# Minibinder design against a zebra mussel C1q domain

The target is a C1q domain-containing protein from the zebra mussel, Dreissena polymorpha. Its site is mostly β-sheet, with a strand running through T108 to H114 beside a largely hydrophobic surface that includes A16, C18, V64 and W146. The starting 90-residue binder pairs its own strand with that strand and lays helices 1 and 2 over the surface. All structures and outcomes here come from computation, with nothing measured by experiment.

Target sequence: MPPPKPLKRQIPERIAFCAGQSAHHVDNLDVHQTILFDEVFSNVGNAYNPNSGVFRVSVSGYYVMSLVYNAGVKTGGITDRYLEVVSNGVKLGDVIVDSSSSPLASATKVWVFHLQRGTDVWVRTTTFGISPNDVHGHSHTMLTGWLLYDD

Starting binder: DDDDDDDDGLELFAELLLAAAQGKPPPPPNNNVEIANVKGAGASRVASIMMRAFHLYAFADDDDDDDDDFLEELEEIARDLMEVSREDNQ

Predicted starting complex, target first:
Amino acid sequence: MPPPKPLKRQIPERIAFCAGQSAHHVDNLDVHQTILFDEVFSNVGNAYNPNSGVFRVSVSGYYVMSLVYNAGVKTGGITDRYLEVVSNGVKLGDVIVDSSSSPLASATKVWVFHLQRGTDVWVRTTTFGISPNDVHGHSHTMLTGWLLYDD
Amino acid sequence: DDDDDDDDGLELFAELLLAAAQGKPPPPPNNNVEIANVKGAGASRVASIMMRAFHLYAFADDDDDDDDDFLEELEEIARDLMEVSREDNQ
């Protein structure tokens, strides 16, 4: 008789989304402009709203979030461009690209955020780096998030 | 001298993924923890690895009879994340 399976995983509430931008390139972005990840690949739990670009936390817990930021290659002086992840307008983290890479200026950050139910999370441009900013979309710039475990 | 442990963020993430799969991970030390920050060629590789992790956690079937494959995939994801971190820092 085989031993019973160990209890491997409790099922958290399934909250997971992955979205990109349908546009190939979005340029001339203003300061604090919300980035709309309008091309939804997955939206389990329907917590992400592609019309507003906002992820609404429906379950308090620890969330994995990953932002892949691609922008055009620029030459000359300052090439740094920033996107920030914010919760109710307060910065949680940022991703910075510069022109040190090819074919695009690319960076990926991954975080674990402890978020409370009712919190809104979104991505926006910042006051730092060059302005106007740009985003290279068409699956290059993507936001991904999921509930790792609840409180 | 500072043997910089900040590159261990991906190792922490791999540990959190494995612990979460087992039902009761320890809480992270802070409310907001940066796990990875990868630029250049490694950025898309981390993105791909994160999509593998996403699919595993978002779509895993609870009546899947093959928990050994689930854990093996998590270990592969963890290994791949740590490898990219080493290469990106070179």
């Amino acid at each position: 008789m085989p031993p019973p399976k160990p209890l491997k995983r409790q099922i958290p509430e399934r909250i997971a989304f992955c979205a990109g931008q349908s546009a190939h390139h979005v340029d001339n972005l203003d300061v604090h402009q919300t980035i709309l990840f309008d091309e939804v690949f997955s939206n389990v739990g329907n917590a992400y709203n592609p019309n507003s670009g906002v992820f609404r936390v429906s379950v308090s817990g620890y969330y994995v979030m990953s932002l892949v930021y691609n922008a055009g290659v620029k030459t000359g002086g300052i090439t740094d461009r920033y996107l920030e992840v914010v919760s109710n307008g307060v910065k949680l983290g940022d991703v910075i690209v510069d022109s040190s890479s090819s074919p695009l200026a690319s960076a990926t950050k991954v975080w674990v955020f402890h978020l409370q139910r009712g919190t809104d999370v979104w991505v926006r441009t910042t006051t730092f780096g060059i302005s106007p900013n740009d985003v290279h979309g068409h699956s290059h710039t993507m936001l991904t998030g999921w509930l790792l475990y609840d409180d | 001298d500072d043997d910089d442990d900040d590159d261990d963020g991906l190792e922490l993430f791999a540990e959190l993924l494995l612990a979460a799969a087992q039902g009761k991970p320890p809480p992270p030390p802070n409310n907001n923890v940066e796990i990875a920050n990868v630029k250049g060629a490694g950025a898309s590789r981390v993105a791909s690895i994160m999509m593998r992790a996403f699919h595993l956690y978002a779509f895993a079937d609870d009546d899947d009879d093959d928990d050994d494959d689930f854990l093996e995939e998590l270990e592969e994801i963890a290994r791949d994340l740590m490898e990219v971190s080493r290469e990106d820092n070179q």

Each mutant is compared with the parent, the best design so far. Mutations are always in the binder.

## Helix 2 and the paired strand

F54->I changes a helix 2 residue that rests on the target's A16, F17, C18, S42, T144 and W146. The binder carrying it is predicted to match the parent, which stays. I54 no longer reaches S42 or W146, and the pose shifts, giving helix 1 new contacts with the target's Y62 and Y149. The aromatic ring appears dispensable.

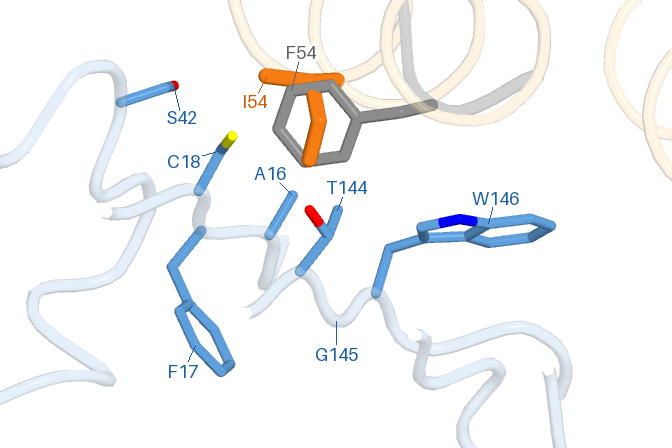
F54->I beside the target's A16, C18, T144 and W146, with the old side chain gray, the new one orange and target residues blue. Here and below, any dashes link polar atoms that lie close in one sampled model; some don't hold up in repeat predictions, and the text doesn't count them.

V33->Y/D64->E alters a strand residue whose backbone pairs with the target's V112, and a loop residue without lasting contact. Swap these in and predicted binding is stronger, making this the parent. Y33 keeps the pairing and E64 stays free, while the binder's P28 and N32 gain the target's V112 and L92, respectively. The strand's start may sit more snugly, though neither mutation is tested alone.

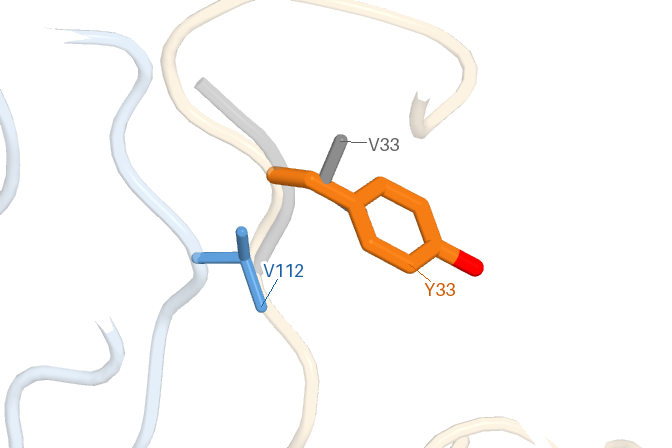
V33->Y beside the target's V112.

E34->D shortens a strand residue that lies against the target's K109 and W111 and forms a salt bridge with K109. The variant shows improved predicted binding and becomes the parent. D34 keeps the bridge, the binder's F13 and Y33 now touch target V112, and N37 hydrogen-bonds to the target's I96 backbone. A shorter acid may hold the lysine with less flexibility to lose.

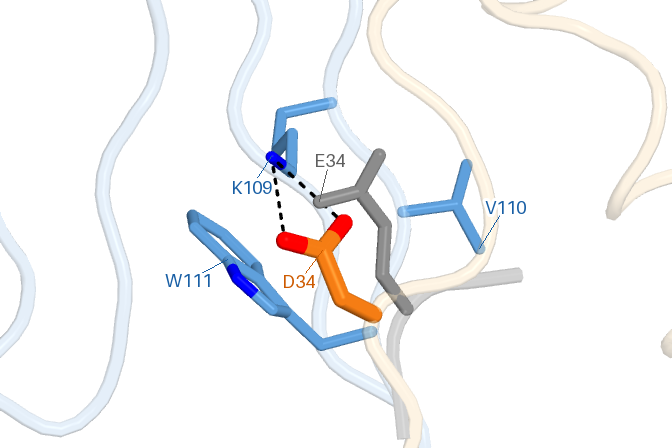
E34->D with the target's K109, V110 and W111.

N32->D/A53->L replaces a strand asparagine that touches the target's F113 and bonds to its H114 backbone, and a helix 2 alanine against target W146. This binder is expected to perform about as well as the parent and is not kept. D32 loses steady contact, while L53 stays on W146. Either both changes matter little or they offset each other.

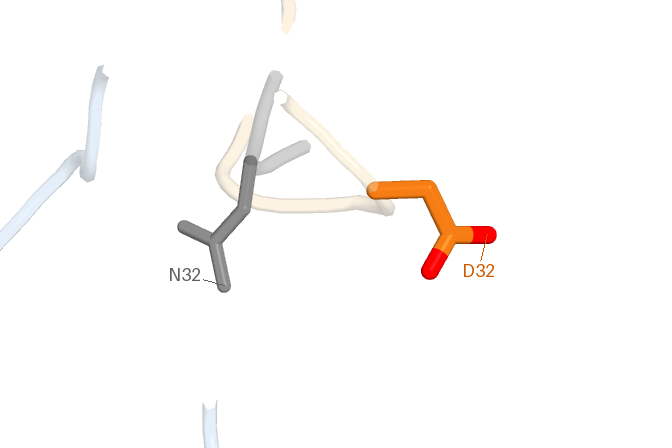
N32->D, with the old binder overlaid on the new pose and no target residue near enough to draw.

V38->I/F54->T combines a strand position backbone-paired with the target's T108 and the phenylalanine that spans target A16 to W146. With both swapped in, the modelled binder is stronger and takes over as parent. I38 keeps the pairing, T54 touches only A16, F17 and C18, and the binder's N31 regains a hydrogen bond to target H114. Credit cannot be divided, but position 54 again seems to manage with a smaller, β-branched residue.

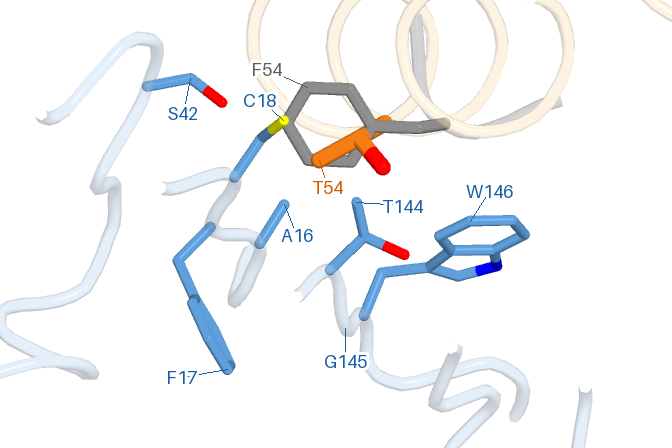
F54->T with the target's A16, F17, C18, S42, T144 and W146.

## The loops and the sheet surface

K24->D/A60->G changes two loop residues. K24 lies on the target's Y149, bonds to the D150 and D151 backbone and forms a salt bridge with D150, while A60 makes a backbone bond to target R14. The variant has reduced predicted binding and is dropped. G60 keeps its bond, but D24 has no steady contact. Putting an acid near the target's acidic tail is the likelier cause.

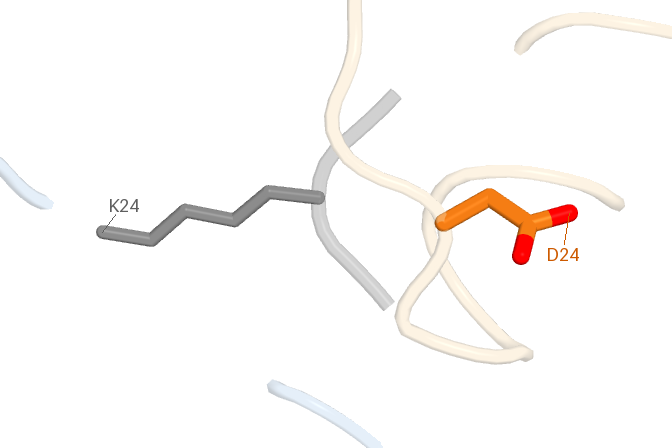
K24->D, with the old binder superposed on the new pose and no target residue close enough to show.

A43->E/D62->E enlarges a helix 2 alanine that sits on the target's S106 and A107 and bonds through its backbone to T108, and a loop aspartate bridged to target R9. This binder is predicted to fall far short of the parent. E43 hydrogen-bonds to T108, and E62 switches to R14. A bulky charge at the closely packed position 43 could be costly, although it is not isolated.

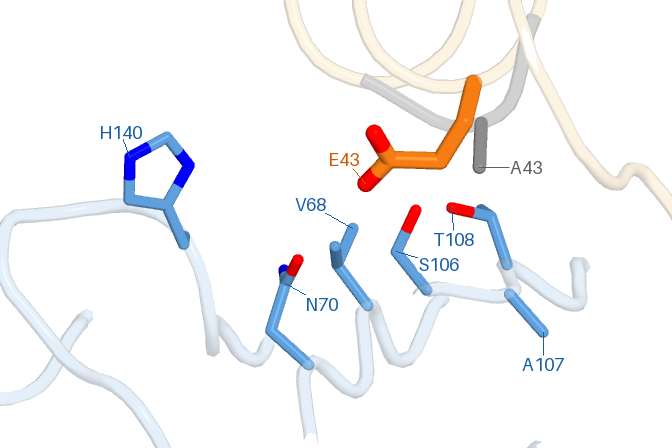
A43->E among the target's V68, S106, A107 and T108.

A36->V affects a strand residue that both pairs with and leans on the target's V110. Swap it in and computed binding is much like that of the parent, which stays. V36 keeps both interactions, while neighbouring D34 and I35 lose a little contact. There seems to be room for valine, but no reward.

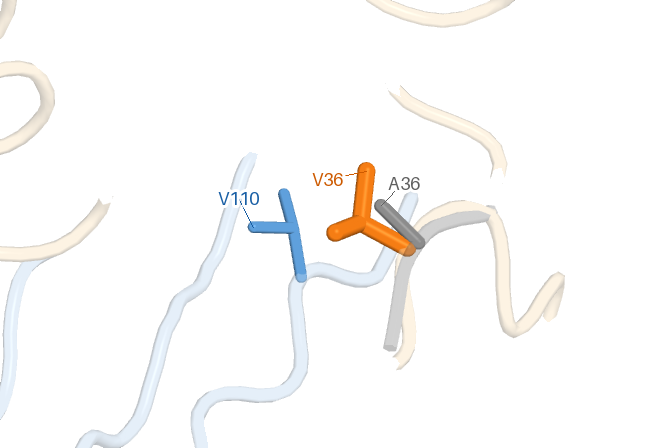
A36->V against the target's V110.

N32->Q/Y57->F alters the strand residue on the target's L92 and F113, and a helix 2 tyrosine on target W146. The variant shows greatly reduced predicted binding and is set aside. Q32 keeps the same partners and F57 adds the target's I11 and L148, while the binder's K24, P28 and N31 each lose an interaction. The contacts do not explain so large a drop or identify the mutation responsible.

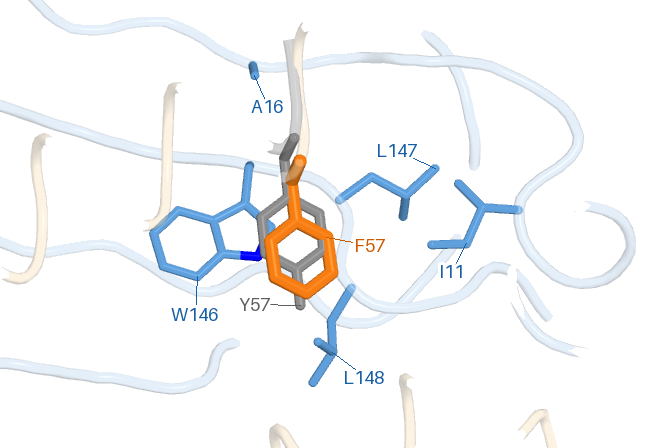
Y57->F with the target's I11, W146 and L148.

## The binder's acidic stretch

D67->F replaces a helix 3 aspartate that only grazes the target's L7 and R9. The binder carrying it is predicted to do far worse than the parent. F67 settles on target I11, but the binder's K24 loses its hold on target Y149 and D150. The new hydrophobic contact may pull the binder out of position, or the acid may have suited this basic stretch of the target.

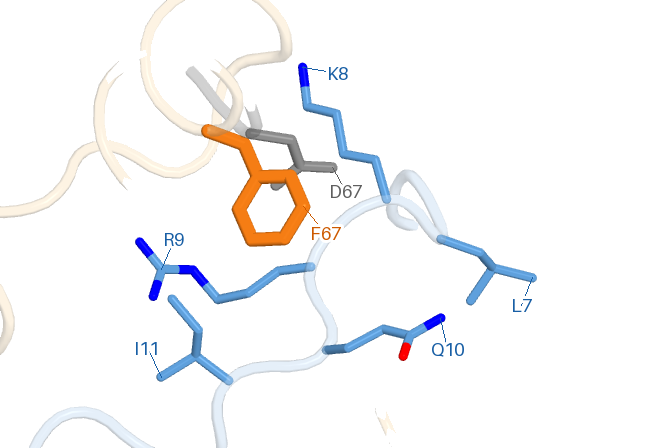
D67->F beside the target's L7, K8, R9, Q10 and I11.

D62->N neutralizes the loop residue bridged to the target's R9. With this swap, expected binding is about the same and the parent stays. N62 merely brushes target R14, so the bridge probably contributes little, as is common for exposed ion pairs.

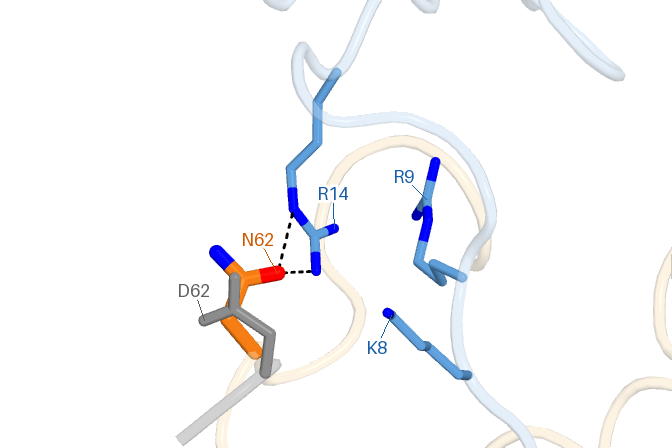
D62->N near the target's K8, R9 and R14.

## Strand side chains and the helices

D34->F/N37->Q changes two strand residues that touch the target's K109. D34 also forms a salt bridge with it and hydrogen-bonds to target W111. The variant shows weaker predicted binding and is discarded. F34 only lies against K109, while Q37 gains a hydrogen bond to it. That bond probably cannot replace the acid, in keeping with the earlier gain from aspartate.

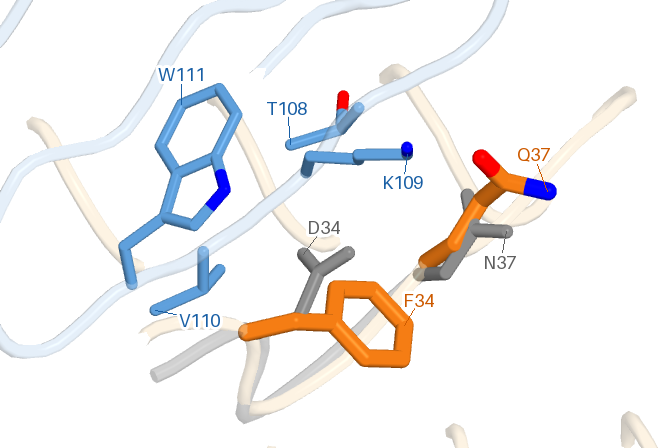
D34->F/N37->Q along the target's T108, K109, V110 and W111.

A36->F puts a ring in place of the strand alanine on the target's V110. This binder is predicted to underperform the parent by a wide margin. F36 keeps the pairing and packing, but the binder's P28 leaves target V112 and N31 loses a bond to H114. Those losses also accompanied the favorable E34->D, so they explain little. Since valine is tolerated, crowding by the ring is plausible.

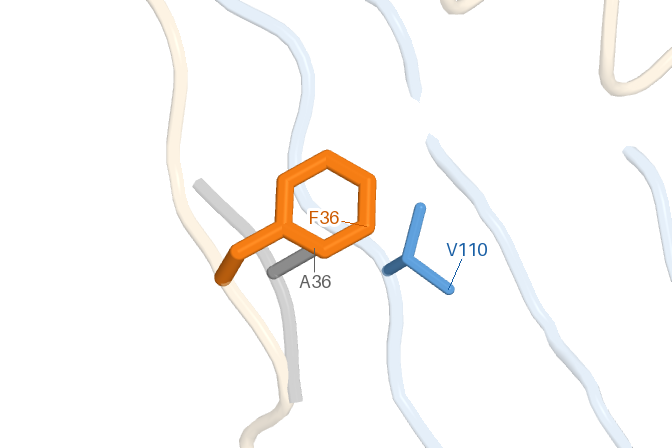
A36->F against the target's V110.

D66->Q changes a helix 3 residue with no lasting target contact. Swap it in and modelled binding is essentially level, so the parent remains. Q66 is also free of the target, which probably explains the indifference.

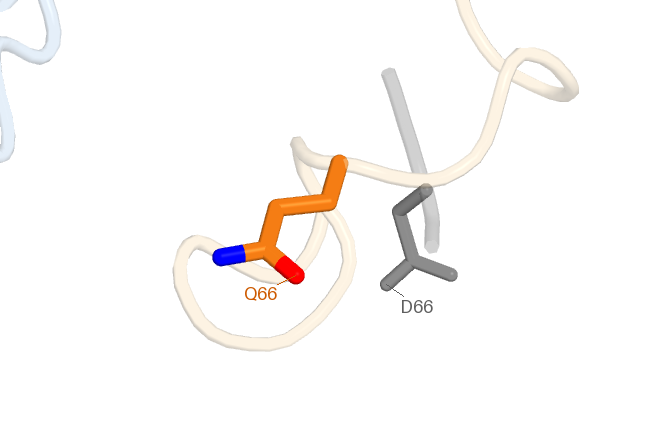
D66->Q, with the old binder laid over the new pose and no target residue near enough to appear.

Y33->M/M51->T replaces the strand tyrosine that pairs with and covers the target's V112, and a helix 2 methionine reaching target C18, F41 and M142. The variant has sharply lower predicted binding and is not kept. M33 retains only the backbone pairing, T51 scarcely reaches C18 and M142, and the binder's K24 lets go of target Y149 and D150. Lost hydrophobic packing at either position could be responsible.

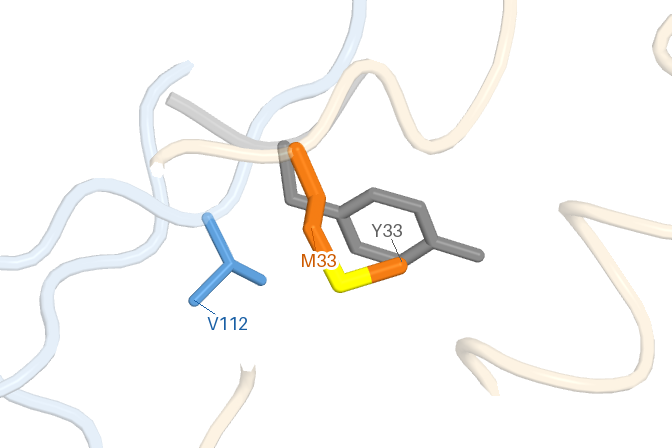
Y33->M beside the target's V112.

## The whole interface

The best design carries V33->Y/E34->D/V38->I/F54->T/D64->E. It is predicted to bind far better than the start, and its modelled interface is confident.

Final binder: DDDDDDDDGLELFAELLLAAAQGKPPPPPNNNYDIANIKGAGASRVASIMMRATHLYAFADDDEDDDDDFLEELEEIARDLMEVSREDNQ

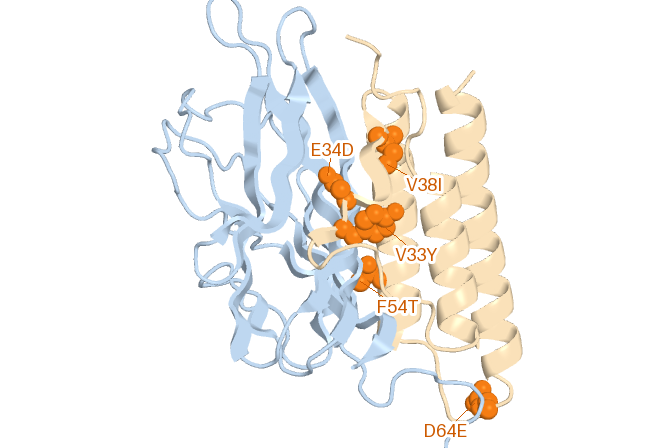
The final complex, with the target pale blue, the binder pale orange and side chains changed from the start as orange spheres.

The predictions favor a binder strand whose backbone pairs with the target's T108, V110 and V112. Along it they favor a short acid at 34 facing target K109, and alanine or valine at 36. Tyrosine at 33 and isoleucine at 38 belong to the best design, though each arrived with another mutation.

Across the sheet, the models keep the binder's F13 and M50 on target V110 and W146, a long hydrophobic residue at 51 reaching F41 and M142, and a small one at 43. Threonine suffices at 54. At the rim they favor lysine at 24 against target D150, while the charges at 62 and 66 appear optional.

The clearest changes to avoid are phenylalanine at 36 or 67. Paired mutants also warn against an acid at 24 or 43, losing the acid at 34, shortening 51, and combining Q32 with F57.